Mutating a minibinder against XerC

The target is the site-specific tyrosine recombinase XerC from Streptomyces.

Target sequence: MTIEPVTEPGSWGALRVPRARVVPLSAPPASYTAAVERYLTGAGIAKSSARIYRISLTTWGWMLAGEPAPTGPARRGAKPPVFPVPAIDDPALPEVLAELAAARADETDADTVNRELSIARKAIGWWQRQGWIVGDPTIGIERRPAPPDRTKALAEKGCR

Starting binder sequence: QSKLEEFKEFMKEELKEFEEDMEEMIEEYKKTGDPEVKELIKYNVKFFIKFMKESWEEFKKENQ

A model of the two together, with the target as the first chain:
């Protein structure tokens, strides 16, 4: 009988190579929800802030699965879609996320969307440092200008 | 017990949780002065206000 293909080549080589210093190796979590919890604990998010971070990152979880977040009481019992962490690097996601974020921005204000984007990018950066993902699916989403004094927005720098 | 009373109890529990979160976040902001925590407080308030409005609209639809 020929050799068994069950002994897979280690896909961990690049991820298991430590830096030159004392950097603990991190195992990738099994799901997006687990990755969120690993971020909240591992990045030292203050306990007082963790709930709202989790809410925001769970909203992103539905959008990463290609759907809008549930609203109102339906949100209380809803589970985020289950998907593996490497799915975050799917090259189709930047366009999907940009469309969903734009639709969400039509339903809420710029400060809210910008805050959600900041939270997502902090978590994504932390996951990249763990070696669990390489890309950023929010790359196509631009921050919106702060909602300002409207007269200042027109006159600013615009001496032009 | 009426459907309205059940809704009020649901919202009372939600408000209690929100107030506890807000107290913790405000204390963190007082301790650190971190402007990021201030922005999270504002985000949490907007989220909760939207949640209350959505909950009320759904209640009205279901109890026409």
């Amino acid at each position: 009988m020929t050799i068994e293909p069950v002994t897979e080549p280690g896909s961990w080589g690049a991820l298991r190579v430590p830096r030159a210093r004392v950097v603990p190796l991190s195992a990738p979590p099994a799901s997006y929800t687990a990755a969120v919890e690993r971020y909240l604990t591992g990045a030292g998010i203050a306990k007082s802030s963790a709930r709202i971070y989790r809410i925001s990152l769970t909203t992103w979880g539905w959008m990463l699965a290609g759907e809008p977040a549930p609203t109102g009481p339906a949100r209380r019992g809803a589970k985020p879609p289950v998907f593996p962490v490497p799915a975050i690097d799917d090259p189709a996601l930047p366009e999907v996320l940009a469309e969903l974020a734009a639709a969400r921005a039509d339903e809420t204000d710029a400060d809210t969307v910008n805050r959600e984007l900041s939270i997502a990018r902090k978590a994504i950066g932390w996951w990249q440092r763990q070696g669990w993902i390489v890309g950023d699916p929010t790359i196509g989403i631009e921050r919106r200008p702060a909602p300002p004094d409207r007269t200042k927005a027109l006159a600013e720098k615009g001496c032009r | 017990q009426s459907k309205l009373e059940e809704f009020k109890e649901f919202m009372k529990e939600e408000l209690k949780e929100f107030e506890e979160d807000m107290e913790e976040m405000i204390e963190e902001y007082k301790k650190t002065g971190d402007p990021e925590v201030k922005e999270l407080i504002k985000y949490n308030v907007k989220f909760f206000i939207k949640f209350m409005k959505e909950s009320w609209e759904e209640f009205k639809k279901e109890n026409q």

All structures and binding effects here are predictions from computer-modelled interfaces, not measurements.

Variant 1 makes Phe10Tyr and Phe51Trp in the starting binder. Phe10, in helix 1, rests on the target's Pro73, and Phe51, in helix 2, on its Gly72 and Arg76. Are these mutations likely to hurt the interaction?

Result: Yes, predicted binding is far weaker, so the starting binder remains the working design. Tyr10 shifts to target Arg76, while Trp51 keeps only target Gly72. The larger rings may fit this patch poorly.

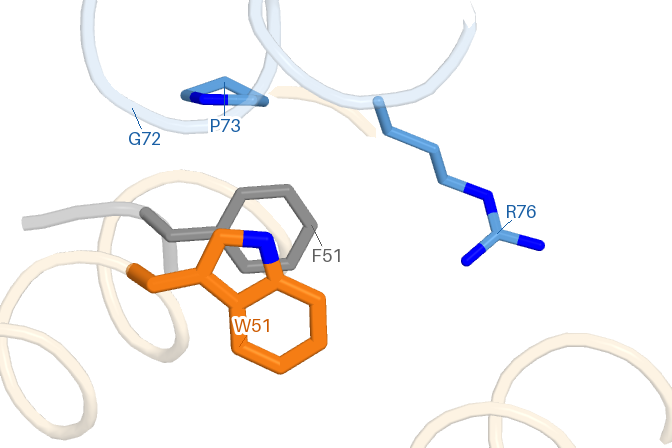
Phe51Trp beside target Gly72, Pro73 and Arg76, with the old side chain gray, the new one orange and target residues blue. Throughout, dashed lines are the polar contacts of just the one model drawn; a bond that most other predictions lack is treated as absent in the text.

Variant 2 combines Glu17Ile and Phe47Asp. Glu17, in helix 1, only grazes target Arg51, and Phe47, in helix 2, lies against target Ile55. How does the pair change affinity?

Result: It is predicted to raise it, and both mutations enter the working design. Ile17 settles against target Arg51, while Asp47 touches target Ile52 and forms a salt bridge with target Arg75. Charge pairing and added packing could each contribute.

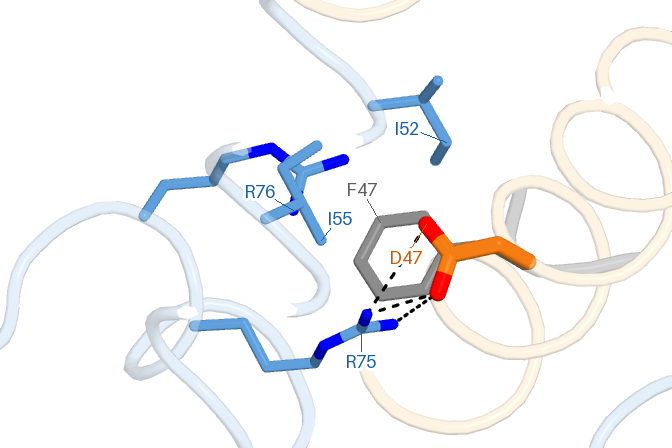
Phe47Asp with target Ile52, Ile55, Arg75 and Arg76.

Variant 3 carries Tyr43Ala and Phe51Trp. Tyr43, in helix 2, sits among the target's Ile52, Ser56, Thr112, Arg115, Glu116 and Ile119, hydrogen bonding to Ser56 and Glu116. Phe51 touches target Gly72, Arg75 and Arg76. True or false: these mutations would boost affinity.

Result: False; predicted affinity falls sharply. Ala43 reaches only target Ile52 and Arg115, and Trp51 loses target Arg76 while gaining a hydrogen bond to the backbone of target Gly72. Removing the ring at 43 probably leaves a gap between target helices, though Trp51 may share the blame.

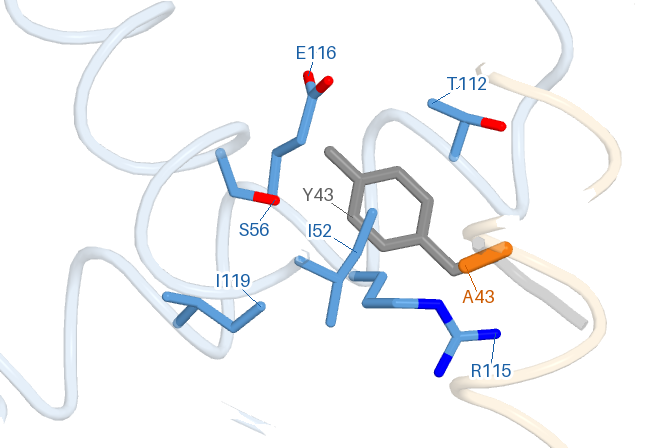
Tyr43Ala with target Ile52, Ser56, Thr112, Arg115, Glu116 and Ile119.

Variant 4 introduces Glu36Met and Glu54Gly in helix 2. Glu36 forms salt bridges with target Arg115 and Lys122, while Glu54 touches target Thr71 and hydrogen bonds to the backbone of target Gly72. How is binding affected?

Result: Very negatively, in the prediction. The binder cannot be placed reliably, so its new contacts are unknown. Plausibly, it suffers because methionine cannot form salt bridges and glycine both removes a side chain and loosens the helix.

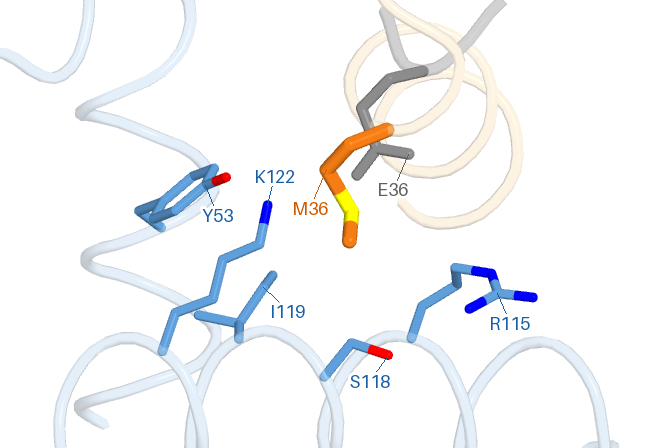
Glu36Met near target Tyr53, Arg115 and Lys122.

Variant 5 pairs Phe51Asp with Glu54Leu. Phe51 lies against target Gly72, Arg75 and Arg76, and Glu54 meets target Thr71 and the Gly72 backbone. Is it true that this pair would impair recognition?

Result: True, predicted recognition is badly impaired. Asp51 forms salt bridges with target Arg75 and Arg76, and Leu54 touches target Thr71, Gly72 and Pro73. These gains apparently cannot make up for the lost aromatic packing and backbone hydrogen bond. Binder Phe10 also loses target Pro73.

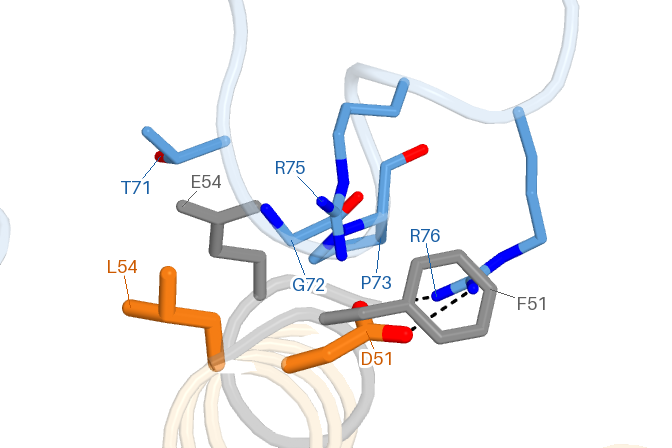
Phe51Asp and Glu54Leu with target Thr71, Gly72, Pro73, Arg75 and Arg76.

Variant 6 makes Phe10Met and Glu24Leu in helix 1, where Phe10 touches target Pro73 and Glu24 touches target Ser48. Would you expect this to hurt the interaction?

Result: No, it is predicted to help, and both mutations join the working design. Met10 reaches target Pro73 and Arg76, Leu24 stays on target Ser48, and binder Glu13 gains a salt bridge to target Arg76. Flexible methionine may follow this surface better than a rigid ring, although its effect cannot be separated from that of Leu24.

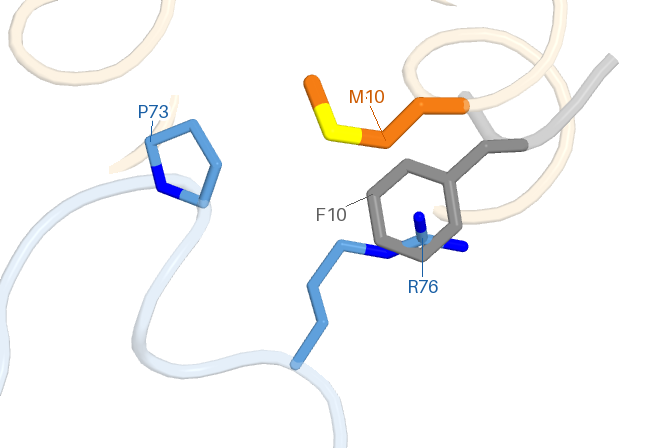
Phe10Met beside target Pro73 and Arg76.

Variant 7 carries Lys16Glu and Ile17Glu in helix 1. Lys16 has no lasting contact with the target, and Ile17 now only brushes target Arg51. How do these mutations change affinity?

Result: They lower predicted affinity, even though binder Glu17 and Glu14 gain salt bridges to target Arg51. Binder Met25, Leu40 and Lys50 lose packing contacts. Adding negative charge to an already acidic helix may cost more than the bridges return.

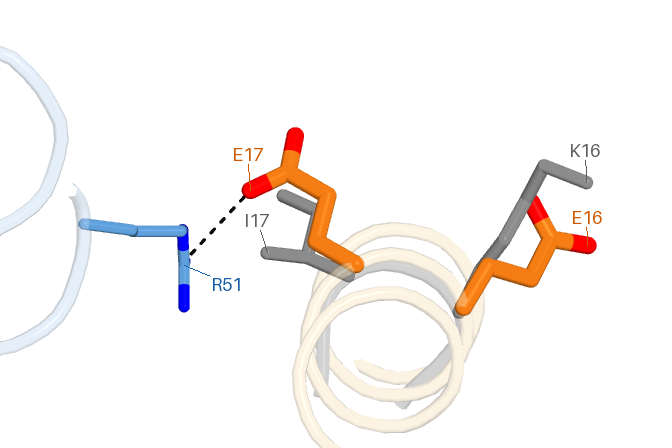
Ile17Glu and Lys16Glu with target Arg51.

Variant 8 combines Met25Leu and Tyr43Phe. Met25, in helix 1, touches target Ile52. Tyr43 contacts the target's Ile52, Thr112, Arg115 and Glu116, hydrogen bonding to the last. True or false: this pair would raise affinity.

Result: False; predicted affinity stays about level, and neither mutation is kept. Leu25 touches target Ser48, while Phe43 retains the ring's packing without the hydrogen bond. This suggests that the ring matters more than its hydroxyl.

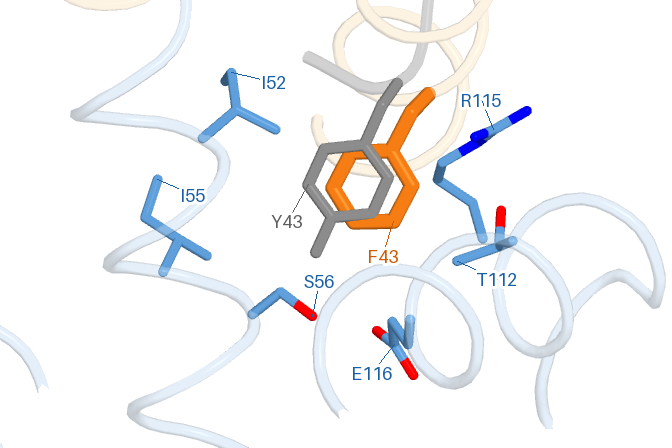
Tyr43Phe among target Ile52, Thr112, Arg115 and Glu116.

Variant 9 introduces Glu13Thr and Glu58Leu. Glu13, in helix 1, forms a salt bridge with target Arg76, and Glu58, in helix 2, rests on target Pro73. What happens to binding?

Result: It is predicted to weaken greatly. Thr13 makes no persistent target contact, while Leu58 still touches target Pro73. The lost salt bridge is a likely cause, although both mutations remove negative charge near a basic patch.

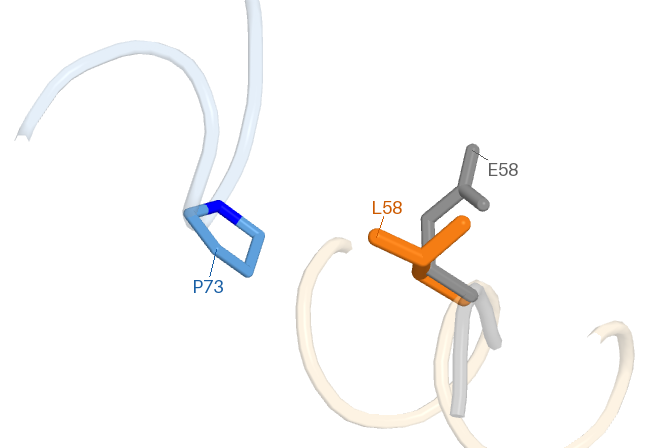
Glu58Leu beside target Pro73.

Variant 10 makes Leu24Ala and Tyr43Asn. Leu24 touches target Ser48, and Tyr43 nestles among target Ile52, Thr112, Arg115 and Glu116. The claim is that these mutations would impair recognition. True?

Result: True, predicted recognition is far poorer, and no dependable binding arrangement emerges. Asparagine, like alanine, is probably too small to replace the ring at 43, and shortening Leu24 may add to the loss.

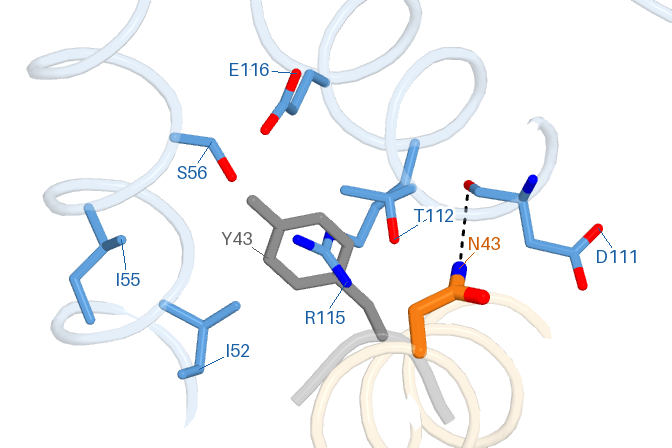
Tyr43Asn with target Ile52, Thr112, Arg115 and Glu116.

Variant 11 pairs Leu40Phe with Asp47Ser in helix 2. Leu40 lies against target Ser49 and Tyr53, and Asp47 forms a salt bridge with target Arg75. Is this likely to harm the interaction?

Result: Yes, the predicted harm is large, and the binder's position becomes too uncertain to assign contacts. Phenylalanine may crowd the space that leucine fills, and serine offers no charge to target Arg75.

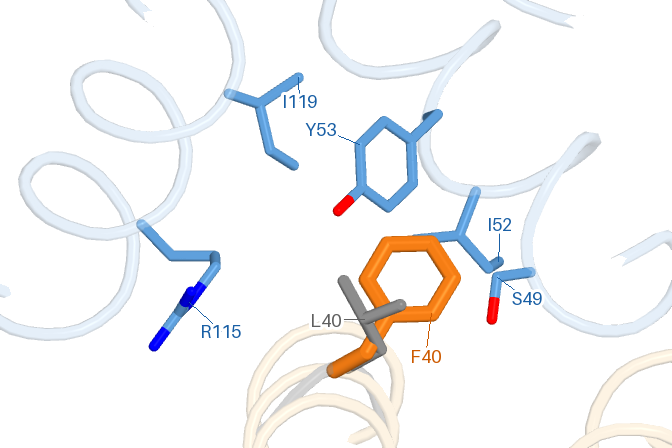
Leu40Phe, overlaid on the working design's pose, near target Ser49, Ile52 and Tyr53.

Variant 12 carries Glu36Asp and Tyr43Trp. Glu36 pairs with target Arg115 and Lys122 and hydrogen bonds to target Tyr53. Tyr43 contacts target Ile52, Thr112, Arg115 and Glu116. How does affinity change?

Result: Predicted affinity drops steeply, with no trustworthy placement of the binder. Although each mutation keeps its chemical class, aspartate may be too short to reach its partners, or tryptophan too bulky for the site.

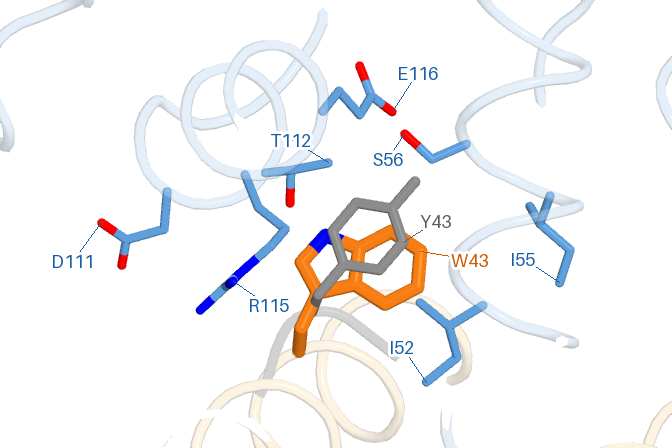
Tyr43Trp among target Ile52, Thr112, Arg115 and Glu116.

Variant 13 combines Lys46Phe and Phe51Val in helix 2. Lys46 forms salt bridges with target Asp109 and Asp111, and Phe51 rests on target Gly72 and Arg76. True or false: these mutations would strengthen binding.

Result: False; computed binding is much weaker, and the modelled complex is too uncertain to interpret. Phenylalanine cannot pair with the aspartates, while valine is small and poorly suited to helices, so either mutation could be responsible.

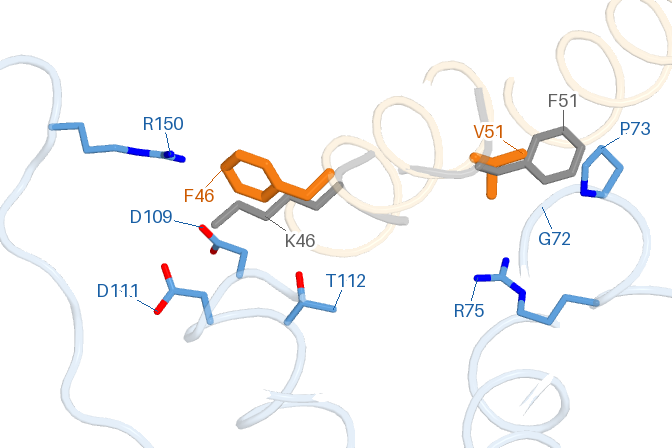
Phe51Val and Lys46Phe with target Gly72, Pro73, Arg75, Asp109 and Asp111.

Variant 14 makes Asp21Ser and Tyr43Phe. Asp21, in helix 1, lies against target Arg51 in a salt bridge. Tyr43 touches the target's Ile52, Thr112, Arg115 and Glu116, with a hydrogen bond to Glu116. How is binding affected?

Result: Positively, according to the prediction, and both mutations enter the working design. Ser21 only skims target Arg51, but binder Ile17 returns to it. Phe43 loses the hydrogen bond and extends its packing to target Ser56 and Ile119. Closer packing may outweigh the lost polar contacts. Since Tyr43Phe brought no gain alongside Met25Leu, Ser21 or the combination may be what matters.

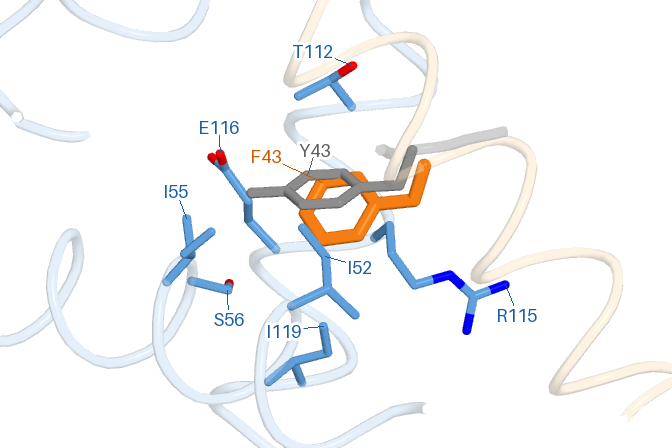
Tyr43Phe with target Ile52, Ser56, Thr112, Arg115, Glu116 and Ile119.

Variant 15 introduces Glu36Asp and Phe51Leu. Glu36 bridges to target Arg115 and Lys122, and Phe51 touches target Gly72 and Arg76. Is it true that recognition would suffer?

Result: True, it is predicted to suffer greatly, and the binder finds no reliable position. This fits a need for glutamate's reach at 36, phenylalanine's shape at 51, or both.

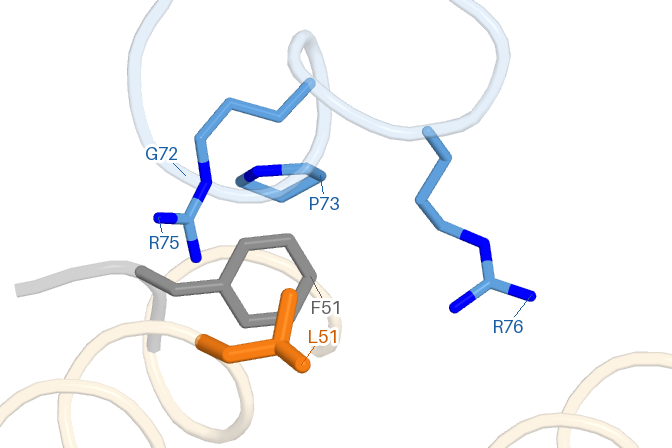
Phe51Leu near target Gly72, Pro73, Arg75 and Arg76.

Variant 16 pairs Met25Leu with Lys50Arg. Met25 now touches target Ser48. Lys50, in helix 2, contacts target Thr108 and sits near the like-charged target Arg104. Are these mutations likely to hurt the interaction?

Result: No, the predicted interaction stays about the same, and the working design is unchanged. Leu25 keeps target Ser48, and Arg50 keeps target Thr108 while lying near target Arg75 and Arg104. Both swaps probably preserve the existing chemistry, including the charge repulsion.

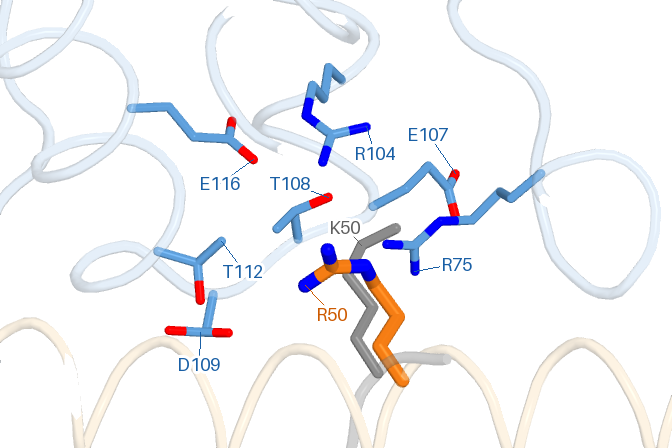
Lys50Arg with target Arg75, Arg104 and Thr108.

Variant 17 carries Phe43Tyr and Lys61Arg. Phe43 sits among target Ile52, Ser56, Thr112, Arg115, Glu116 and Ile119, while Lys61, late in helix 2, has no stable target contact. How does this pair change affinity?

Result: It leaves predicted affinity essentially unchanged, and neither mutation is kept. Tyr43 retains the packing and adds hydrogen bonds to target Ser56 and Glu116, while Arg61 still finds no regular partner. Those bonds may only repay the cost of taking the hydroxyl out of water. The tie also hints that Asp21Ser drove the gain in variant 14.

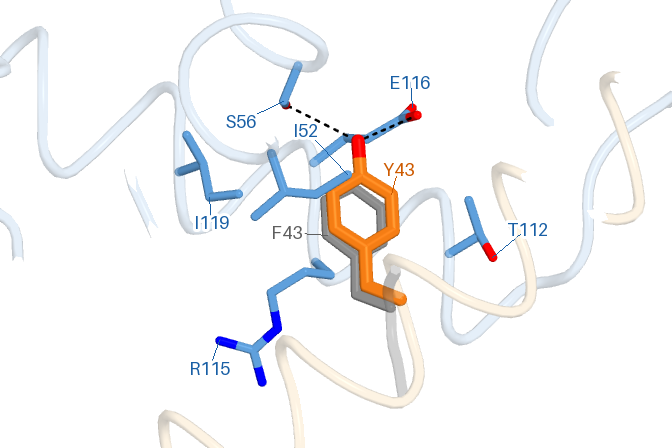
Phe43Tyr with target Ile52, Ser56, Thr112, Arg115, Glu116 and Ile119.

The best design overall is variant 14, which carries Phe10Met, Glu17Ile, Asp21Ser, Glu24Leu, Tyr43Phe and Phe47Asp. Its interface is modelled with confidence, and it is predicted to bind far better than the starting binder.

Final binder sequence: QSKLEEFKEMMKEELKIFEESMELMIEEYKKTGDPEVKELIKFNVKDFIKFMKESWEEFKKENQ

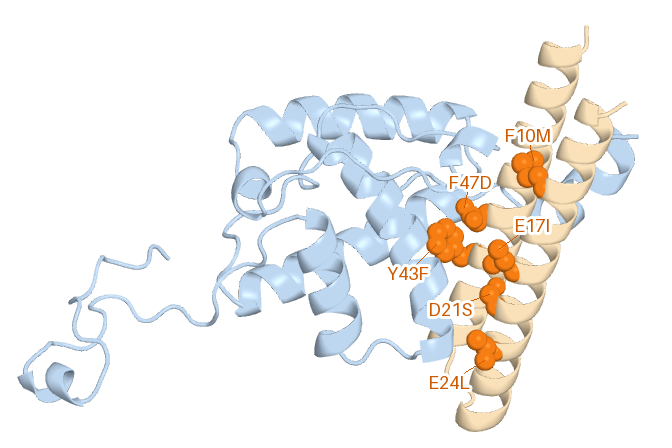
The final complex, with the target pale blue, the binder pale orange and side chains that differ from the start as orange spheres.

Because mutations came in pairs, the preferences of single positions are inferences. The predictions favor phenylalanine or tyrosine at binder position 43, between the target helices bearing Ile52 and Arg115, and phenylalanine at 51, against target Gly72 and Arg76. Around these rings they favor complementary charges: binder Glu36 for target Arg115 and Lys122, Asp47 for target Arg75, Glu13 for target Arg76, and Lys46 for target Asp109 and Asp111. The favored binder also has nonpolar Met10, Ile17, Leu24 and Leu40 against target Pro73, Arg51, Ser48 and Tyr53 respectively, a small neutral Ser21, and Glu54 hydrogen bonded to the target's backbone.

The predictions argue against shrinking either ring or enlarging it to tryptophan, shortening or neutralizing binder Glu36, and removing the acids that face target Arg75 and Arg76. They also discourage giving up packing for a salt bridge at binder positions 17 and 51, even though position 47 accepts that exchange.